Q: The target is a DNA-binding response regulator from Comamonadaceae: MTRIYLIEDNPLIAATVTDGLQAFSECDVVGIATTADEAIHWLEANPEAWDAAVIDVFLAKGNGLTVANYLKQNKSRNQRTVVLMNYASSEVREGAQSAGVDAVFDKSLQLDAFYDFCKTLNLSAAR

The starting minibinder is: SGEKVVKELVKKAVEAKKYLDENKDRLEGTEEYRRKVKEINVLLAAFIVILKKYGVKITEEDFALILYYHEGLDEYTEKLIKELKEIYKQ

Predicted complex (target, then binder):
């Protein structure tokens, strides 16, 4: 089962996404961070405890692209990064691409596509 | 089951909008208002995912509640409601 590290500062949204990842993607959320600094501390301490990081760029405290850039430099090749956010402008999408993010989804309009993508991560883990 | 999850999501989305309506003068134009609207939109998106992936039919009562409380909320909400209307017609 794919292990997700979720970076999301809204507790209702985090719970909703966690429930959907479990129900529709067969993914288990192993941790949740609400700030970029909290996420980087956890990721630094737990380099092999996760398979994919799901990142909101617009956090109340910090910029989620900072986490994505950290992971570009520090993750293993088999670990994935996914942006899940509202209002993904072209500038934010370009920043995510520069940070090596595997995919970008809108929380409101592309939530089903996000769950479908995460389900495919289980196929990658089998190889 | 999927029917229980659907009822719970409808209840949460309605309660969130009631909160906005009850506090409109204080909240309108604030970051708190914008964050609550984003919560509603994610709840509606999750609701639509469950209908599509579990094949749960939306009840007339739930459909009416969602329309009554959420029509006109914002551009993202209107896109979600349009999708819900298409699902209800089927």
């Amino acid at each position: 089962m794919t292990r997700i590290y979720l970076i999301e500062d809204n507790p209702l949204i985090a719970a909703t996404v966690t429930d959907g990842l479990q129900a529709f993607s067969e993914c288990d959320v192993v941790g949740i961070a609400t700030t970029a600094d909290e996420a980087i501390h956890w990721l630094e301490a737990n380099p092999e405890a996760w398979d994919a990081a799901v990142i909101d760029v617009f956090l109340a405290k910090g910029n989620g692209l900072t986490v994505a850039n950290y992971l570009k430099q520090n993750k293993s090749r088999n670990q994935r990064t996914v942006v899940l956010m509202n209002y993904a402008s072209s500038e934010v999408r370009e920043g995510a691409q520069s940070a090596g993010v595997d995919a970008v989804f809108d929380k409101s309009l592309q939530l089903d596509a996000f769950y479908d993508f995460c389900k495919t991560l289980n196929l990658s883990a089998a190889r | 089951s999927g029917e229980k999850v659907v009822k719970e999501l409808v209840k949460k989305a309605v309660e969130a909008k009631k909160y906005l309506d009850e506090n409109k003068d204080r909240l309108e134009g604030t970051e708190e208002y914008r964050r609550k609207v984003k919560e509603i939109n994610v709840l509606l998106a999750a609701f639509i995912v469950i209908l599509k992936k579990y094949g749960v039919k939306i009840t007339e009562e739930d459909f009416a509640l969602i329309l009554y409380y959420h029509e006109g909320l914002d551009e993202y909400t209107e896109k979600l409601i349009k999708e819900l209307k298409e699902i209800y017609k089927q």

A: All structures and outcomes here are computed predictions, not measurements.

Q: Is my colleague right that editing binder Lys38 to Ser and Glu39 to Arg weakens binding?

A: Yes, predicted binding is far weaker. Lys38 rests against target Asn86 and Tyr87, while Glu39 hydrogen-bonds to target Asn10 and touches Leu12. This candidate has no reliable pose, and neither edit can be blamed alone.

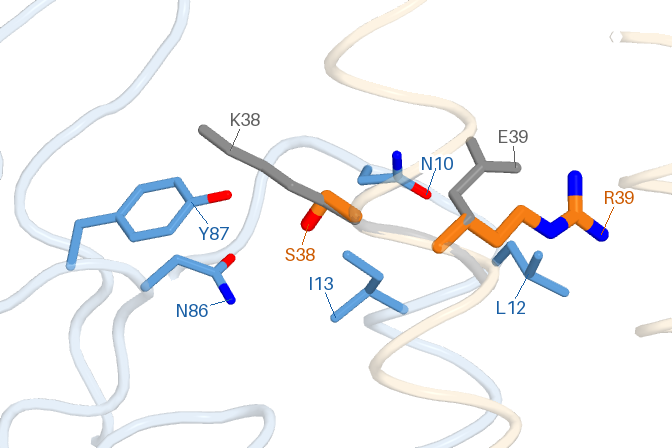
Lys38 to Ser and Glu39 to Arg are overlaid on the earlier pose, with old side chains gray, new ones orange, and target residues including Asn10 and Asn86 blue. Dashes in these pictures mark polar contacts in a single prediction; the text counts only contacts that most of the models share.

Q: Does Lys38 to Ser with Val49 to Asn make a tighter or looser binder?

A: Looser, by prediction. Ser38 hydrogen-bonds to target Asn86, but where Val49 meets target Phe24, Leu111, Asp112 and Tyr115, Asn49 keeps only Phe24. A polar amide may suit this largely hydrophobic patch poorly, though the edits aren't separated.

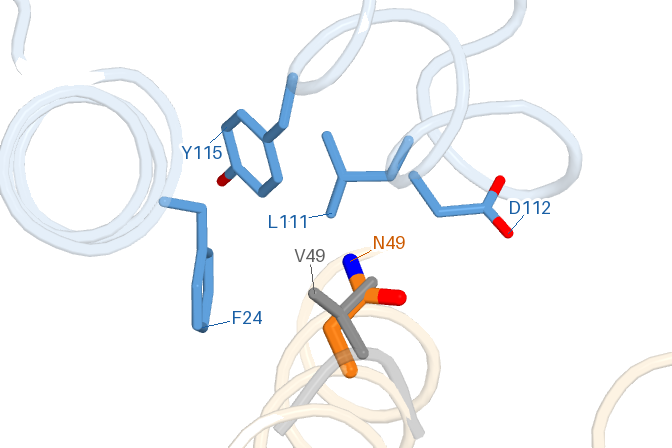
Val49 to Asn is shown with target Phe24, Leu111, Asp112 and Tyr115.

Q: Up, down or flat: where does binding go with Ala45 to Val and Lys53 to Phe?

A: Far down in the model, with no dependable pose. Valine may crowd Ala45's spot against target Ser108 and Leu111, and phenylalanine cannot keep Lys53's salt bridge to target Asp116.

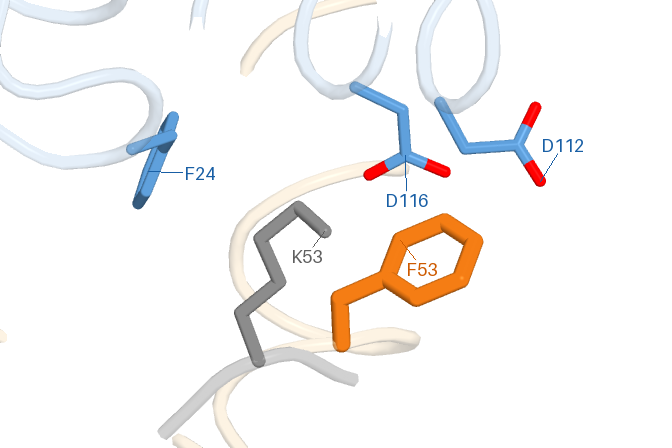
Lys53 to Phe is shown with target Phe24, Asp112 and Asp116.

Q: Are Glu39 to Lys and Asn41 to Ser likely to hurt the interaction?

A: Yes, the predicted loss is large. Asn41 only grazes target Ser108, while the other edit reverses a charge beside target Asn10. That reversal may matter, but no trustworthy pose is available to confirm it.

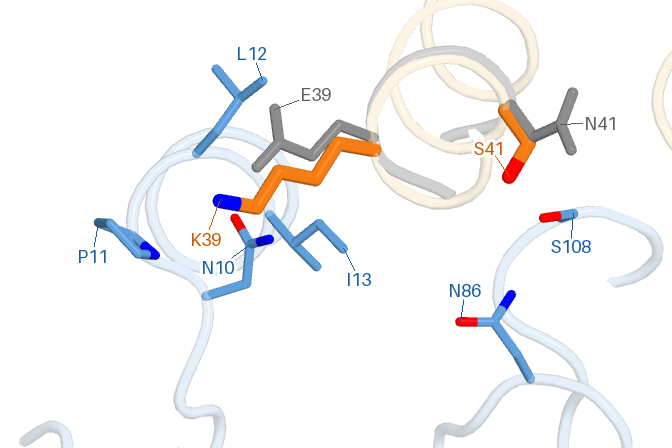
Glu39 to Lys and Asn41 to Ser are overlaid on the earlier pose near target Asn10 and Ser108.

Q: Is binding enhanced by Val42 to Trp with Lys53 to Tyr?

A: No, it is predicted to be greatly diminished, and the pose is uncertain. Val42 nestles among target Ile13, Thr16 and Lys107, where tryptophan may be too large. Tyrosine also removes the charge that pairs with target Asp116.

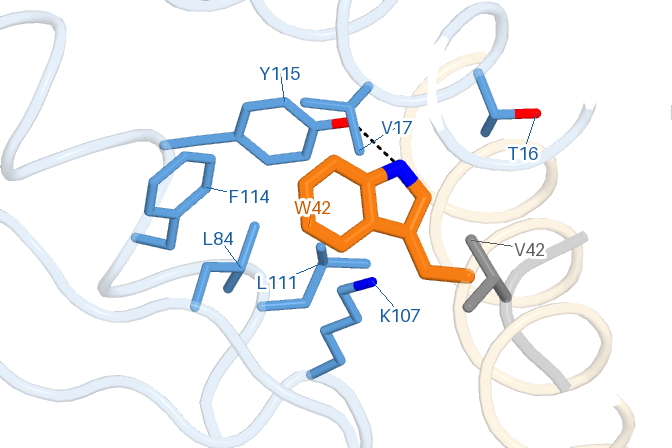
Val42 to Trp is shown with target Thr16, Val17, Lys107 and Leu111.

Q: Tell me whether Leu80 to Val affects binding.

A: It doesn't appear to in the model. On binder helix 4, Leu80 only brushes target Ser108. Val80 and binder Tyr76 both settle against that serine, without evident benefit, so the start remains the working design.

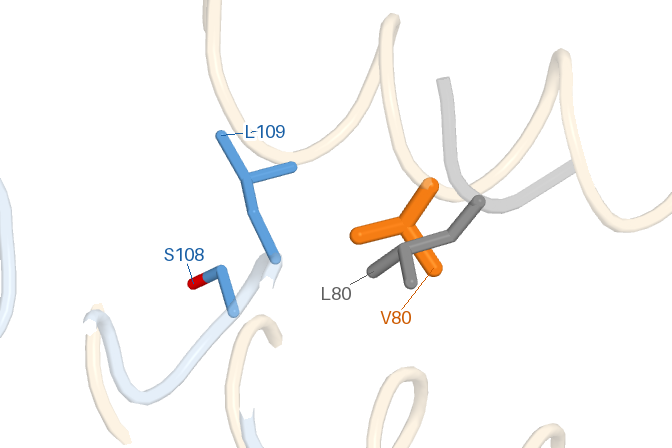
Leu80 to Val is shown with target Ser108 and Leu109.

Q: My colleague expects poorer binding from Ala45 to Asn. Do you agree?

A: Yes, it is predicted to be poorer. Asn45 keeps alanine's contacts with target Ser108 and Leu111 and adds hydrogen bonds to the target backbone at Leu109, Gln110 and Leu111. Those gains don't explain the result; perhaps burying the larger, polar group costs more than they repay.

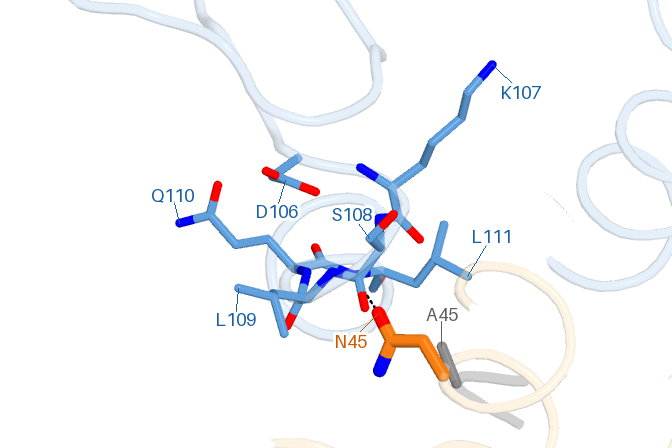
Ala45 to Asn is shown with target Asp106 through Leu111.

Q: Relative to the working design, is Val49 to Phe tighter or looser?

A: Much looser, as computed, with no convincing pose. Phenylalanine is still hydrophobic, so the likely trouble is fitting a ring into valine's space between target Phe24, Leu111 and Tyr115.

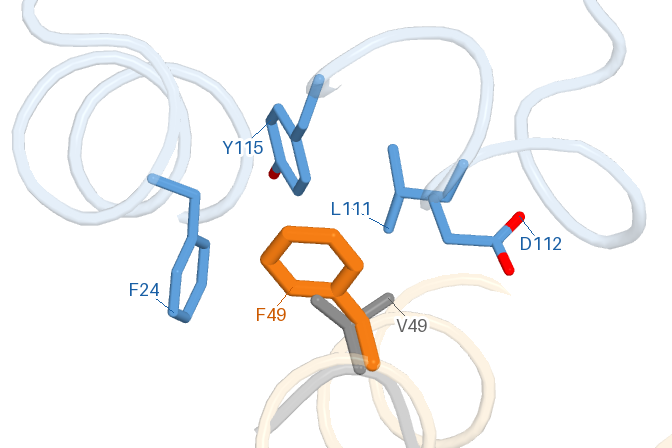
Val49 to Phe is overlaid on the earlier pose near target Phe24, Leu111 and Tyr115.

Q: Up, down or flat for Lys4 to Glu with Val49 to Arg?

A: Sharply down, by prediction, and the binder cannot be placed reliably. Lys4, on helix 1, has no consistent target contact, so suspicion falls on the long, charged arginine in valine's hydrophobic site, though this candidate doesn't isolate it.

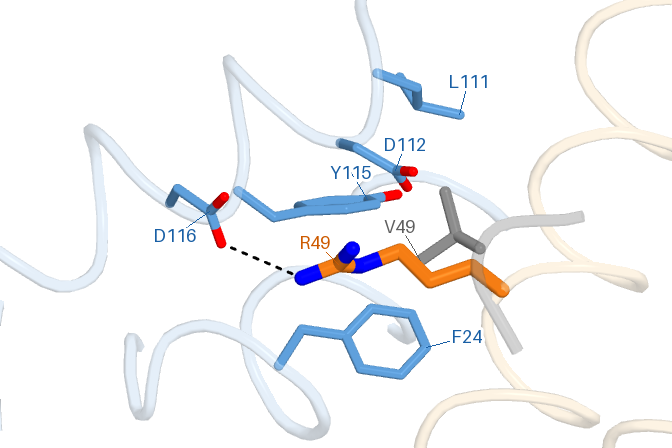
Val49 to Arg is shown with target Phe24, Asp112, Tyr115 and Asp116.

Q: Is Val49 to Glu likely to hurt?

A: Yes, it is expected to hurt badly. No firm pose emerges, but glutamate would bring a negative charge to valine's place beside target Phe24 and Asp112, plausibly costing hydration and adding repulsion.

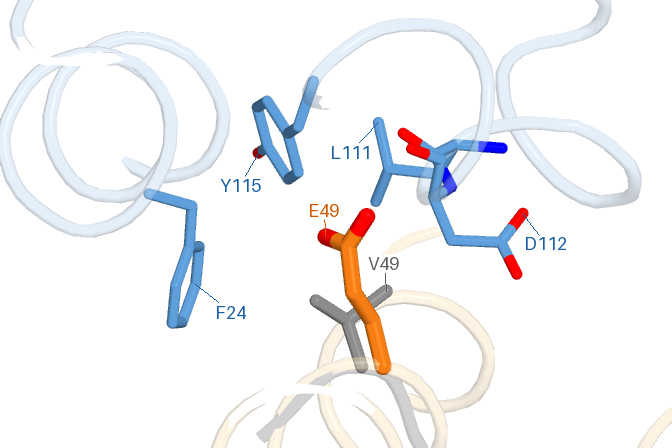
Val49 to Glu is overlaid on the earlier pose near target Phe24 and Asp112.

Q: Does Tyr76 to Asn enhance binding?

A: No, predicted binding is essentially unaltered. Tyr76 lies against target Tyr87 and Leu109, whereas Asn76 merely skims target Asn86, Ser108 and Leu109. The ring seems dispensable, and the working design stays unchanged.

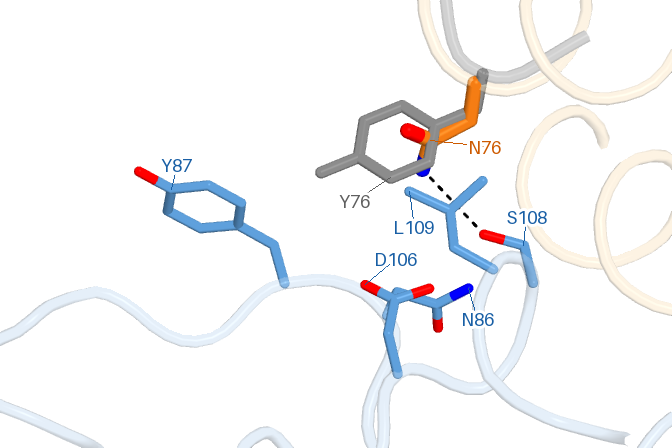
Tyr76 to Asn is shown with target Asn86, Tyr87 and Leu109.

Q: Tell me whether Lys38 to Glu affects binding.

A: It seems to: predicted binding improves greatly, and this becomes the working design. Lysine leans on target Asn86 and Tyr87; glutamate hydrogen-bonds to Asn86, touches target Ile13 and forms a salt bridge with target Lys107. Binder Arg35 also pairs with target Asp9. Reversing the charge near Lys107 probably outweighs having target Asp56 close by.

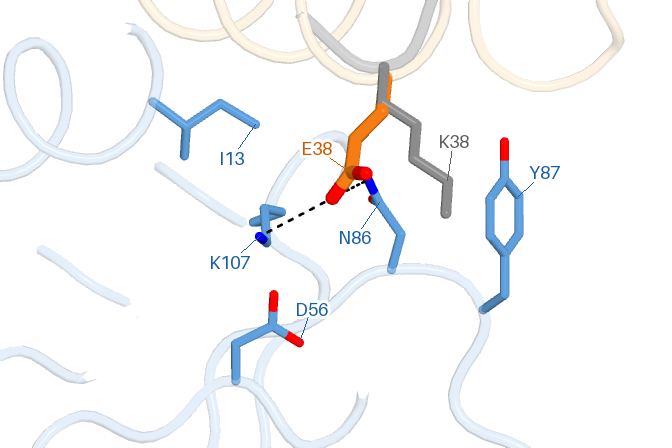
Lys38 to Glu is shown with target Ile13, Asp56, Asn86 and Lys107.

Q: Does Ala46 to His bind more poorly, as my colleague thinks?

A: No, modelled binding is comparable. Alanine scarcely reaches the target, while histidine contacts target Thr16 and Phe24 and hydrogen-bonds to Tyr115. Binder Val49 loses target Leu111, possibly cancelling the gain. The edit isn't kept.

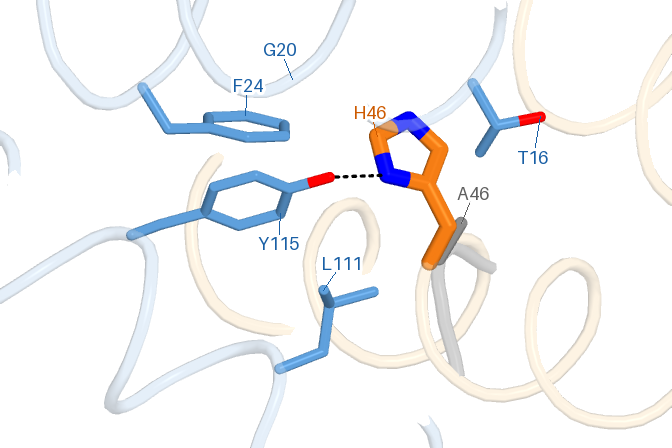
Ala46 to His is shown with target Thr16, Phe24 and Tyr115.

Q: Is Glu39 to Ser tighter or looser than the working design?

A: Looser, by prediction. Serine hydrogen-bonds to target Asn10 but gives up glutamate's contact with target Leu12, and binder Leu80 loses target Ser108. The lost packing may outweigh the new bond.

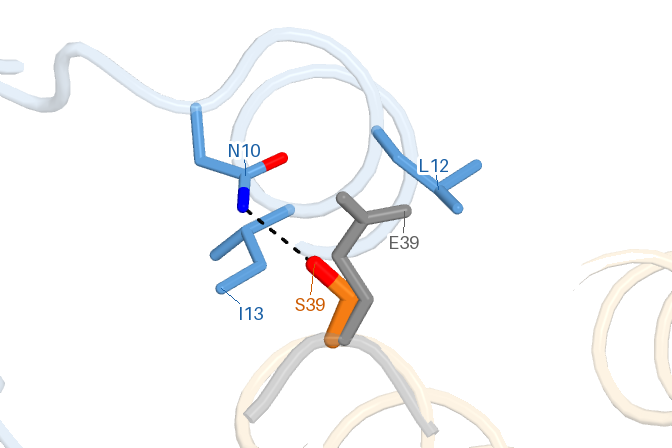
Glu39 to Ser is shown with target Asn10, Leu12 and Ile13.

Q: Up, down or flat for Asn41 to Ile?

A: Down, in the model. Isoleucine presses on target Ser108, which asparagine hardly reaches, but binder Asp74 loses its hydrogen bond to target Tyr87. Other contacts come and go, leaving no clear cause.

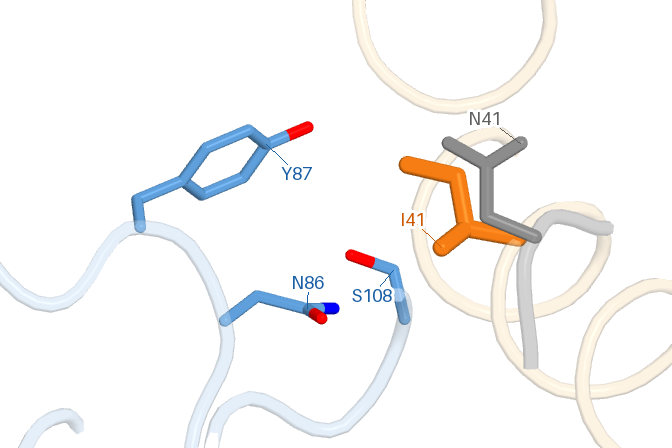
Asn41 to Ile is shown with target Asn86, Tyr87 and Ser108.

Q: Would Tyr54 to Leu with Tyr76 to Ile hurt the interaction?

A: No, the pair is predicted to help, and both join the working design. Leu54 keeps tyrosine's contact with target Phe24; Ile76 keeps target Tyr87 and Leu109 but drops Asp106. Smaller aliphatic groups may fit better, though neither edit earns the credit alone.

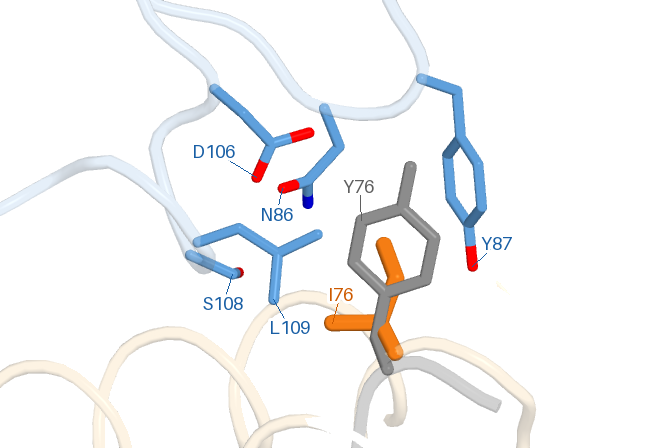
Tyr76 to Ile is shown with target Tyr87, Asp106 and Leu109.

Q: Is binding enhanced by Leu80 to Phe?

A: No, computed binding is diminished. Leucine now touches target Ser108 and Leu109, while phenylalanine keeps only Ser108. Binder Val49 loses target Leu111, and binder Lys52 its salt bridge to target Asp112, suggesting that the ring shifts the interface.

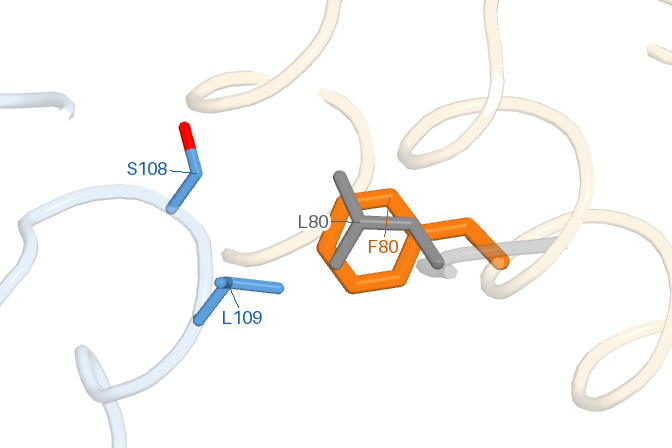
Leu80 to Phe is shown with target Ser108 and Leu109.

Q: Tell me whether Ile50 to Thr with Ile76 to Glu affects binding.

A: Not appreciably, by prediction. Like the isoleucines, Thr50 touches target Phe24 and Glu76 touches target Leu109, despite the matching charge of nearby target Asp106. Both positions seem tolerant, but neither edit is kept.

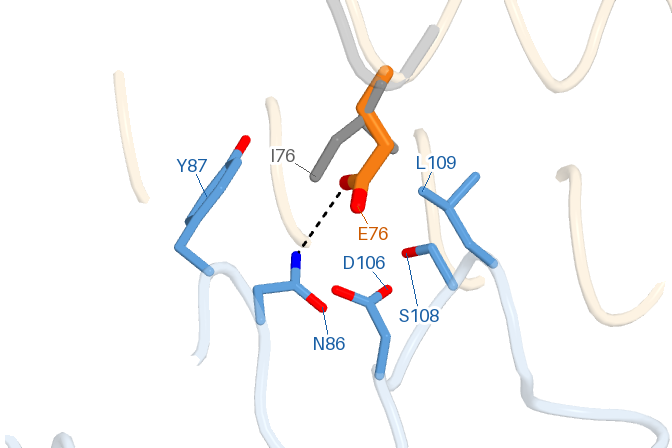
Ile76 to Glu is shown with target Tyr87, Asp106 and Leu109.

Q: My colleague thinks Val42 to Phe weakens binding. Is that so?

A: No, it is predicted to bind more strongly, and the edit is kept. Phenylalanine retains valine's contacts with target Ile13 and Lys107 and adds Thr16, Val17 and Leu111. Fuller hydrophobic packing probably explains the gain. Meanwhile, binder Glu38 loses its salt bridge to target Lys107, along with its closeness to target Ile13 and Asp56.

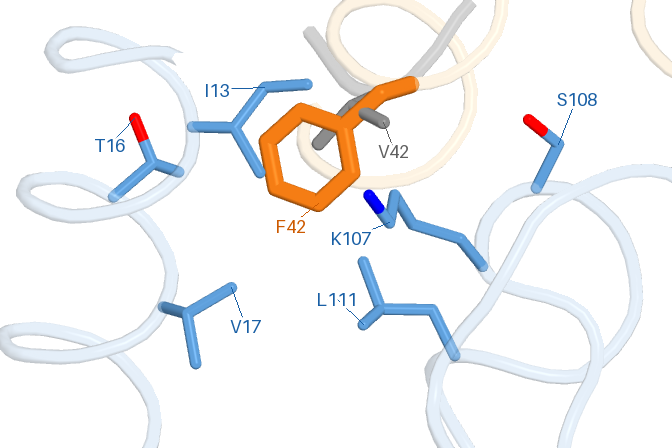
Val42 to Phe is shown with target Ile13, Thr16, Val17, Lys107 and Leu111.

Q: Which candidate is best overall?

A: The one combining Lys38 to Glu, Val42 to Phe, Tyr54 to Leu and Tyr76 to Ile. Its modelled interface is confident, and its predicted binding is far better than the start's: SGEKVVKELVKKAVEAKKYLDENKDRLEGTEEYRRKVEEINFLLAAFIVILKKLGVKITEEDFALILYYHEGLDEITEKLIKELKEIYKQ

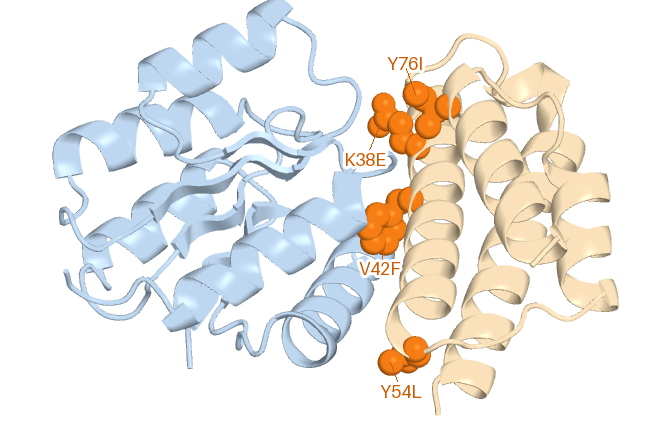
The final complex shows the target pale blue, the binder pale orange, and side chains differing from the start as orange spheres.

Q: What does this target want from a binder?

A: The predictions favor an interface carried by binder helix 2, with Phe42 against target Ile13, Val17 and Leu111, and compact, hydrophobic Val49 beside target Phe24 and Tyr115. They prefer a small alanine at 45 and glutamates at 38 and 39, which hydrogen-bond to target Asn86 and Asn10. Binder Lys53 pairs with target Asp112 and Asp116, though its own contribution isn't isolated. Binder Leu54 and Ile76 are favored together, although 76 also tolerates polar side chains.

They disfavor aromatic or charged replacements at binder position 49, as well as Ser39, Ile41, Asn45 and Phe80. Positive charge at 39 and tryptophan at 42 also look risky, though that evidence comes only from paired edits.